# Swap by swap: a minibinder for a bacterial pyrophosphokinase

The target is bacterial 2-amino-4-hydroxy-6-hydroxymethyldihydropteridine pyrophosphokinase.

Target sequence: MTESPDPAGRRPGEETVTLGLGSNLGDRLASLRRGWAAVGALDGVRPLDCSGIWETAYVGPGGAQPPYLNACARIATVLAPRALLTALQRIERDCGRPPATHLRPRILDLDILLFGDRLVREPDLVIPHPRLRERAFVLEPLAELDPGLILPDSGLTVGAVRAIIRAAGGPPVRPLPGGTLAWDGNDG

Starting binder sequence: DEDEKQYHPWFTLDIERNKEDNTVTVKIKLEYVNKDGEEVEIEAEGTVPRDNSPDGVKAAILLILNKLYDKADDESKKKIEKVMKALE

This is the structural model for those sequences.
Amino acid sequence: MTESPDPAGRRPGEETVTLGLGSNLGDRLASLRRGWAAVGALDGVRPLDCSGIWETAYVGPGGAQPPYLNACARIATVLAPRALLTALQRIERDCGRPPATHLRPRILDLDILLFGDRLVREPDLVIPHPRLRERAFVLEPLAELDPGLILPDSGLTVGAVRAIIRAAGGPPVRPLPGGTLAWDGNDG
Amino acid sequence: DEDEKQYHPWFTLDIERNKEDNTVTVKIKLEYVNKDGEEVEIEAEGTVPRDNSPDGVKAAILLILNKLYDKADDESKKKIEKVMKALE
């Protein structure tokens, strides 16, 4: 039995999931890359693509913190949303996330942004991510992946929401020159 | 001192799509501190006939933005115009 090699072909039972990745402590780029590799190694997960890396200043309580690096990536998965969340939380812990770090710099954050076109509202699990439409550090990398993607909660495209947030004057974000999640498998 | 300035999204957009009666409810709120240090809070809301397509949702947003514009002061109008242009 062989699976289709076609990247556009969906395997039975899979859904496309969009993840947010972030880090503002330690070797941020290494942490993002390690996190993405760990996600790709999960049973029931197949990596699809990833954005470039974006940098934004921390703005919030707790005083000055290092700038964040952020990216978005997509996977195909047969895992249910709760099972995926549990797996992502384990990866965060394995990358050295301190247990009680409210409002502190973080080595690795992994968020479920979108899970197909599902609407999920459970304790500790809301999909689409509730802050997605307000976060330039999510919208910029997401627009790199698919600016035409329709957000299931609003009906707007990612590109339209990105334009609204830019017009609203959110925190500055900029691409990180040379930053990629992928260690590039293209030249095999 | 720059620590007193907050990066705050002055623009809130709530959308509810109801396919059963082909309507979209849009609520838009502006909330910020203006150049004179005064708190500004204005909002507009409306339910319009469908459309479930992305173009229809944009049209609904633009309609409610115009309602907000009509009640806005000059500074708020400039902010609203930026959002309107971003949706073109």

Every structure and outcome here is a computer prediction, and nothing has been measured in the lab.

## 1. F11I

F11I gives a worse predicted binder than the starting design. The swap trades an aromatic ring on the binder's first strand for a smaller, branched side chain. Neither version settles into a reliable position on the target, so there are no trustworthy contacts to explain the drop. The starting design remains the running best.

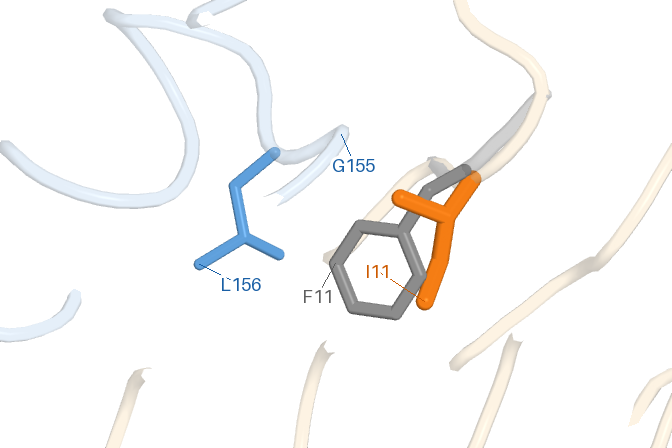
F11I near target G155 and L156, with the old binder laid onto the new pose; in the close-ups, the old side chain is gray, the new one orange and the target's residues blue. Each close-up shows one of several predicted models, with close polar atoms joined by dashes; a bond that most other predictions lack is treated as absent in the text.

## 2. I15S

The effect of I15S on predicted binding is negative. Further along the same strand, a hydrophobic residue becomes small and polar. Serine favors strands less than isoleucine does and offers less surface to bury. Either could matter, but the docking is still too uncertain to say, and I15 stays.

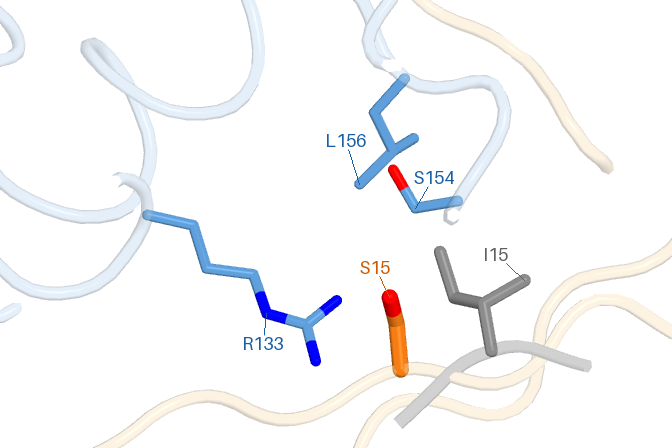
I15S with target R133, S154 and L156.

## 3. K82Y

With K82Y, predicted binding heads downward. The binder's second helix loses a flexible, positively charged side chain and gains a bulky ring. The model cannot place either version with confidence, which leaves the cause open. The swap is dropped.

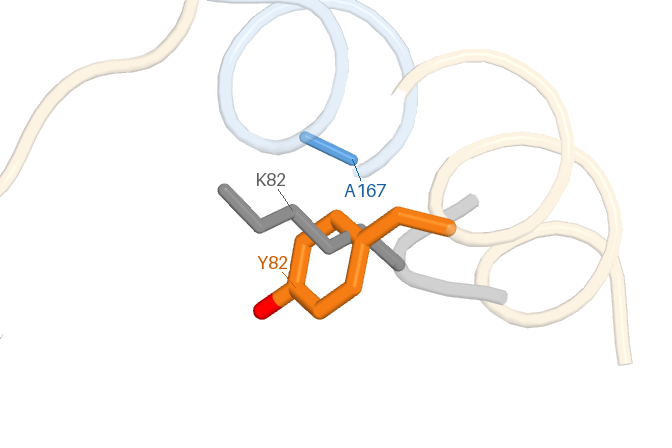
K82Y beside target A167.

## 4. D14L

D14L makes no real change to predicted binding. It replaces a negative charge on the first strand with a hydrophobic group of similar shape. The binder's placement is unresolved both before and after, and the running best keeps D14.

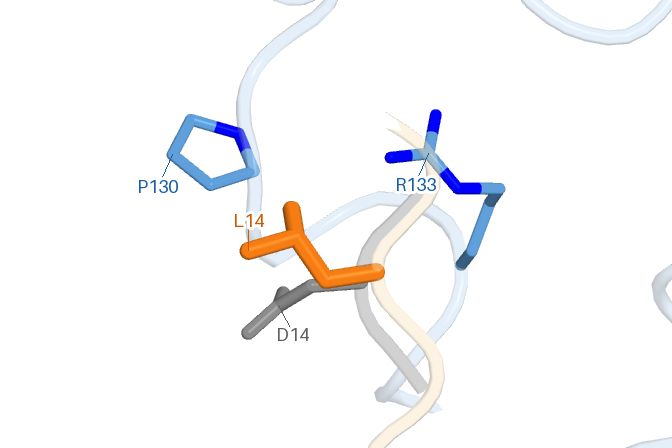
D14L near target P130 and R133, with the old binder laid onto the new pose.

## 5. L87Y

The modelled effect of L87Y on binding is negative. Near the end of the second helix, leucine gives way to a longer, stiffer side chain with a polar tip. No dependable complex emerges, so we cannot tell whether size or polarity is to blame. The starting design stands.

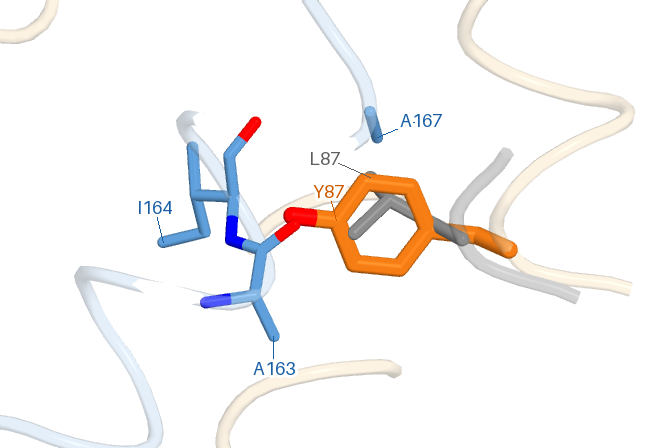
L87Y with target A163, I164 and A167.

## 6. I15H

For I15H, the predicted direction of binding is downward. Histidine is much larger than serine, yet it also falls short of isoleucine on this strand. That hints at a preference for something isoleucine has beyond bulk, though there is still no firm pose to check the idea against. I15 stays.

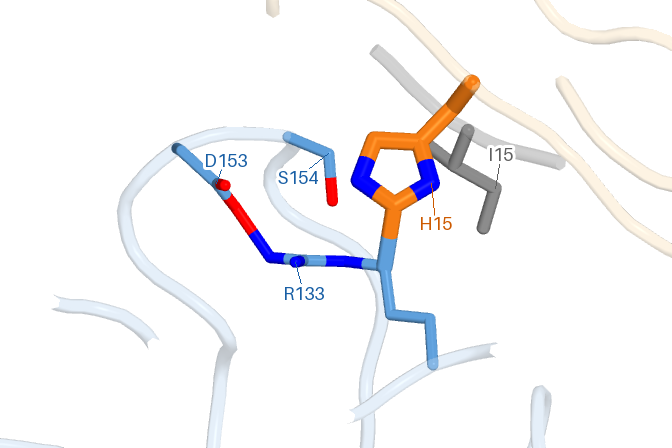
I15H with target R133, D153 and S154.

## 7. N52G

N52G yields a better predicted binder and becomes the running best. For the first time, the binder takes up a credible position on the target. Yet G52, in the loop leading into the binder's first helix, makes no consistent contact with the target.

The benefit is therefore probably indirect. Glycine can adopt backbone angles that are costly for other residues, and it may let this loop arrange its neighbors more favorably.

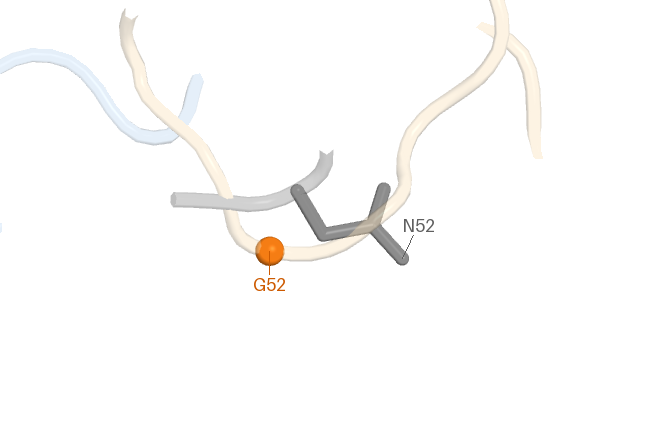
N52G, with no target residue close enough to be drawn.

## 8. R50Y

The effect of R50Y on predicted binding is positive. In the same binder loop, R50 donates hydrogen bonds to the backbone of target P152 and D153 and rests against S154. Tyrosine gives up those bonds and keeps the S154 contact.

The whole pose shifts as well. Binder P54 now meets target G155 and binder V57 meets target S154, while binder Y7 leaves target G170. A plausible reading is that a flat ring lets the binder sit more snugly along this target loop, which outweighs the lost hydrogen bonds. R50Y joins N52G in the running best.

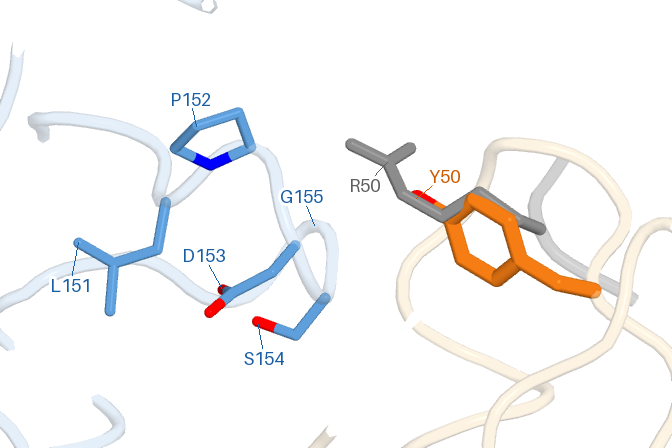
R50Y beside the target stretch from L151 to G155.

## 9. I15L

With I15L, predicted binding falls steeply. In the running best, I15 forms a backbone hydrogen bond to target R133, and its side chain lies against R133 and S154. With leucine, the binder no longer docks convincingly at all.

The two residues have the same atoms and similar hydrophobicity, but isoleucine branches right next to the backbone, a shape that favors strands. Serine, histidine and leucine all lack that branch, and all three do worse. The branch may hold the strand in position for its hydrogen bond while fitting between the two target residues. I15 is kept.

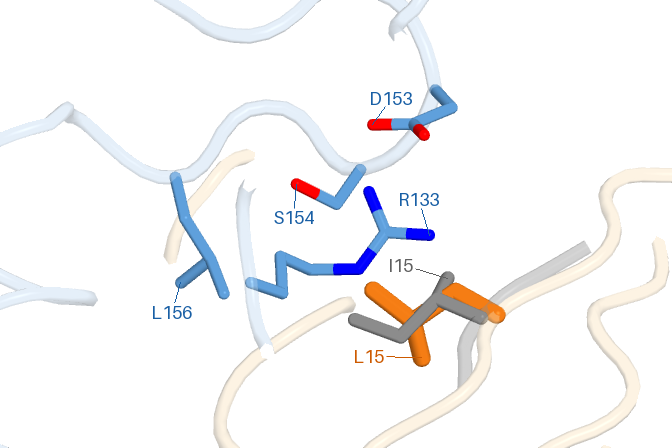
I15L with target R133, D153, S154 and L156, the mutant laid onto the earlier design's pose.

## 10. L87V

L87V produces a better predicted binder. Both leucine and valine reach from the binder's second helix to I164 on a target helix, so the hydrophobic pairing survives with one carbon fewer.

The unchanged partner does not explain the gain by itself. Together with the drop for tyrosine on the starting design, though, it suggests that space is limited and a compact side chain fits best. L87V is carried forward.

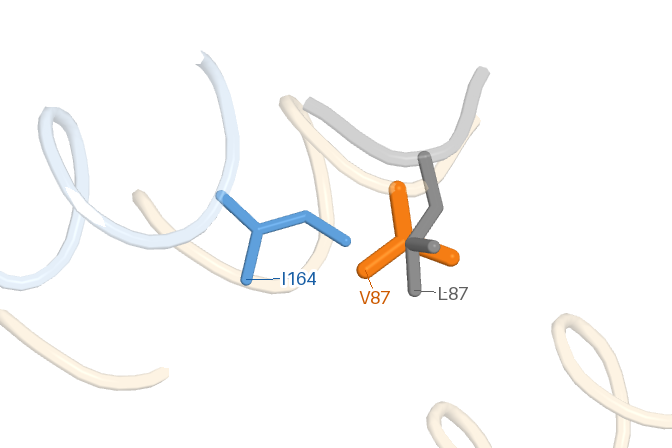
L87V against target I164.

## 11. I61M

The effect of I61M on predicted binding is neutral. From the binder's first helix, I61 only grazes target L156 and I164. The longer, more flexible methionine makes proper contact with I164, and binder A86 comes up against that residue too.

Meanwhile, binder V57 loses its hold on target L156. Hydrophobic contact seems to be redistributed with no net benefit, and the running best keeps I61.

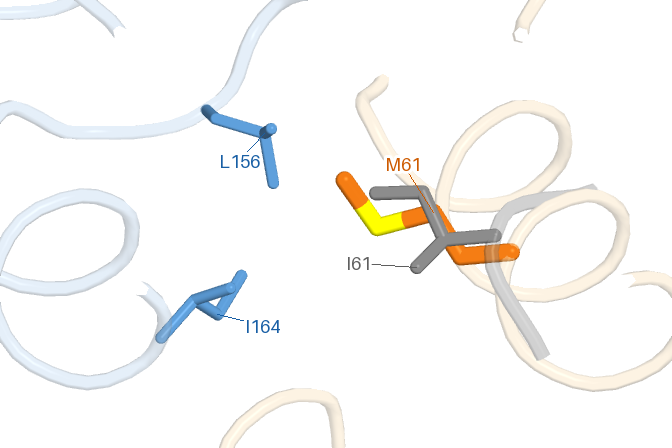
I61M with target L156 and I164.

## 12. L13R

For L13R, predicted binding goes sharply downward. L13 sits on the first strand and only brushes target R133, E134 and I164. With arginine in its place, the model loses any clear placement for the binder.

Light contact evidently does not make a position free to change. Arginine would bring a long, charged side chain close to the hydrophobic I164 and the like-charged R133. It might also disturb the binder's own packing. L13 stays.

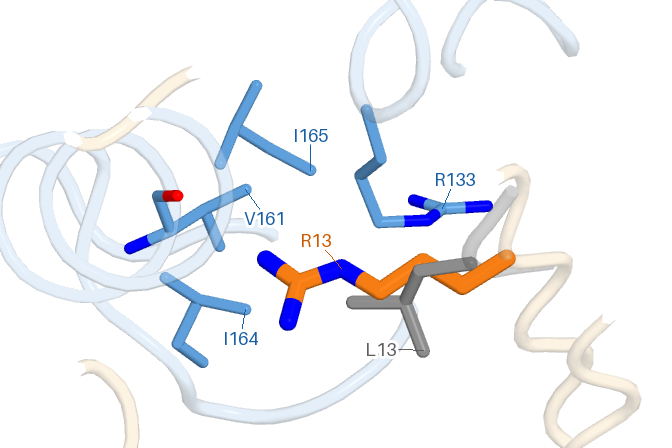
L13R with target R133, V161, I164 and I165, the mutant laid onto the earlier design's pose.

## 13. Y7G

Y7G leaves predicted binding about where it was. Y7, in a loop near the binder's N-terminus, leans on target V59. Glycine removes the ring and that contact, leaving only a faint touch on target P171.

Losing so large a side chain at no clear cost suggests that the V59 contact contributes little. The swap brings no gain either, so Y7 remains.

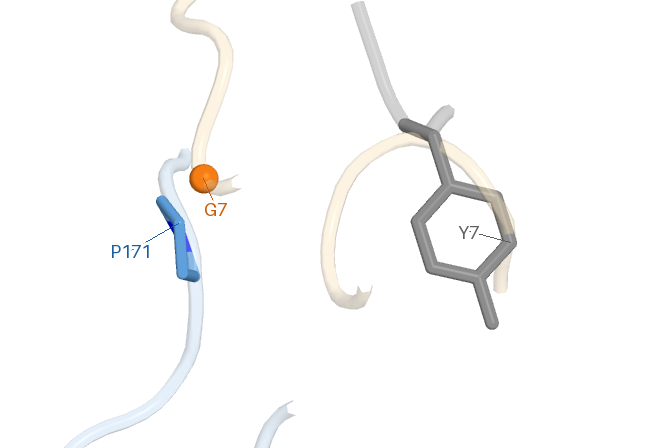
Y7G near target P171, with the old binder laid onto the new pose.

## 14. P54G

The predicted effect of P54G on binding is positive. P54, in the loop just before the first helix, presses against target L156. Glycine merely skims S154, G155 and L156, and elsewhere binder T12 loses contact with target E134.

The design improves while shedding contacts, so the explanation may lie in the loop's shape. Removing proline's rigid ring frees the backbone and clears space where the two proteins' loops meet. P54G enters the running best.

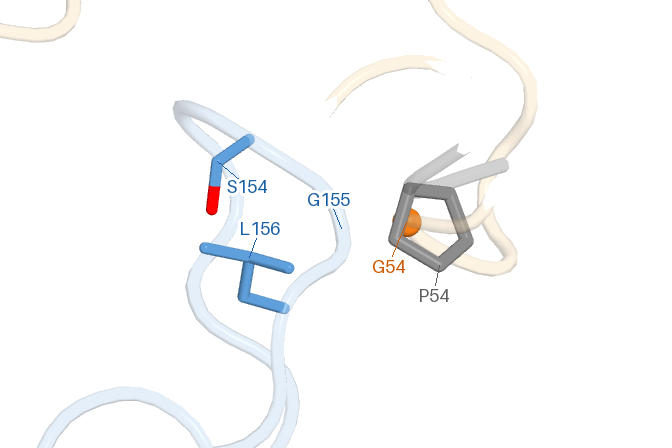
P54G beside target S154, G155 and L156.

## 15. V83I

With V83I, predicted binding moves neither up nor down to any clear degree. Valine and isoleucine both sit against target A167 and A168 from the binder's second helix. These small alanines offer a shallow hydrophobic surface that valine may already cover well enough. The extra carbon finds no new partner, and V83 stays.

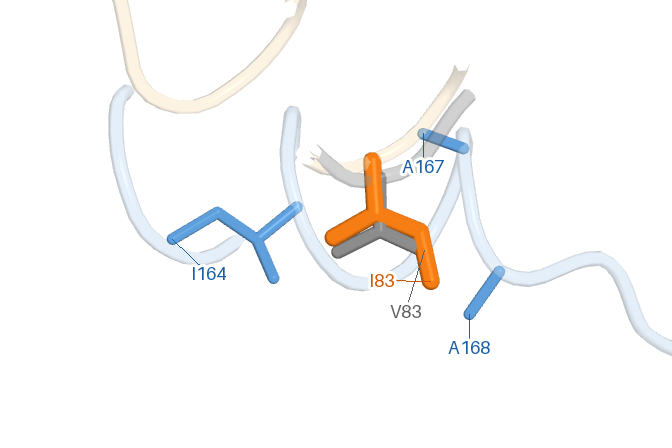
V83I with target I164, A167 and A168.

## 16. S53I

S53I brings no appreciable change in predicted binding. This loop residue lies between the two new glycines and just brushes target G155, whether it is serine or isoleucine. The added hydrophobic bulk apparently finds nothing to bury itself against.

Binder Y7 also lets go of target V59, which fits the earlier sign that this contact is dispensable. The running best keeps S53.

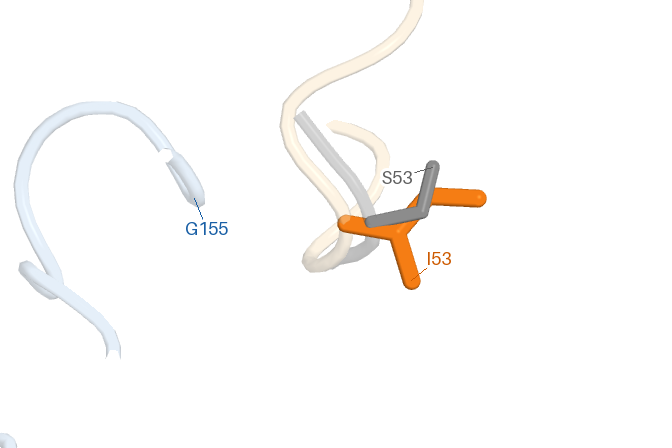
S53I near target G155.

## 17. G54L

The effect of G54L on predicted binding is strongly negative. Where glycine lightly touches target S154, G155 and L156, leucine makes full contact with L156, and the pose shifts. Binder T12 regains target E134, and binder D14 forms a salt bridge with target R133.

Further along that strand, however, I15 stops packing against target R133, and binder R17 and K19 both lose target L119. Leucine may act as a wedge, tipping the strand away from contacts that matter more than the new ones. Proline also reaches L156 and also trails glycine, so this position seems to favor having no side chain. G54 stays.

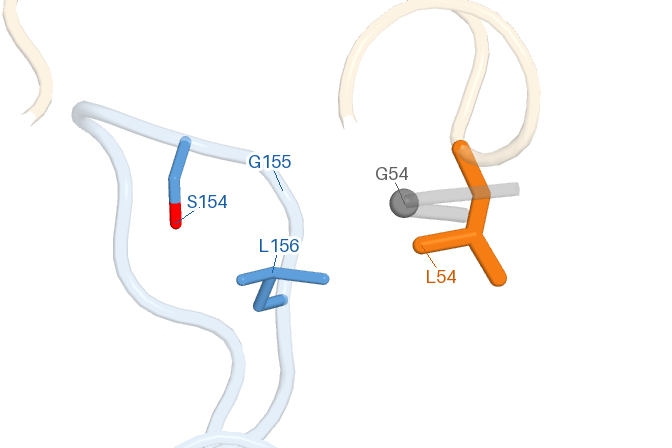
G54L beside target S154, G155 and L156.

## The best design

The best design overall carries R50Y, N52G, P54G and L87V. Its predicted binding is far better than that of the start, and the model is confident about its interface.

Final binder sequence: DEDEKQYHPWFTLDIERNKEDNTVTVKIKLEYVNKDGEEVEIEAEGTVPYDGSGDGVKAAILLILNKLYDKADDESKKKIEKVMKAVE

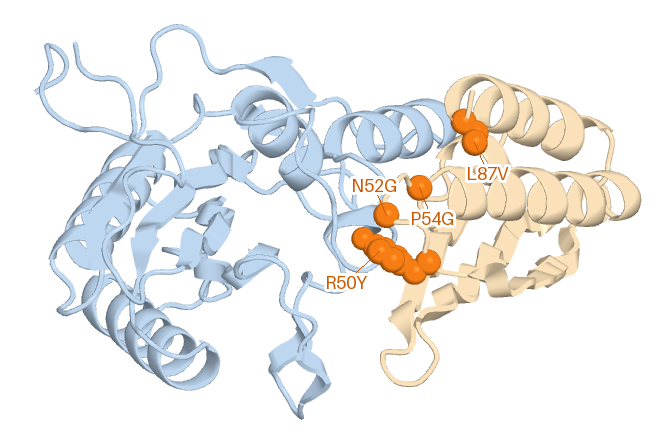
The whole final complex, with the target in pale blue, the binder in pale orange and the side chains that differ from the start as orange spheres.

## What this target wants from a binder

The predictions favor a strand laid against target R133, with isoleucine at binder position 15 to make the backbone hydrogen bond and pack against R133 and S154. Long, charged side chains continue that edge, though none was varied. Binder E16 forms a salt bridge with target R121, binder R17 and K19 lie against target L119, and R17 also hydrogen-bonds to the target backbone at P152.

Along the target loop from S154 to L156, the predictions favor tyrosine at binder position 50 and glycines at 52 and 54. Binder V57 and K58 cover L156 from the first helix.

On the target helix from A163 to A168, the modelled interface is mostly hydrophobic. Binder F11 covers I164 and A168, and binder W10 adds a hydrogen bond to the backbone of A168. The binder's second helix supplies K82, V83, A86 and V87, with compact valine preferred at 87 and sufficient at 83.

The predictions argue most strongly against leucine at binder positions 15 and 54 and arginine at 13. On the poorly docked starting design, they also disfavor serine or histidine at 15, isoleucine at 11 and tyrosine at 82 or 87. Larger side chains at 53, 61 and 83 bring no predicted gain, and the contact with target V59 appears optional.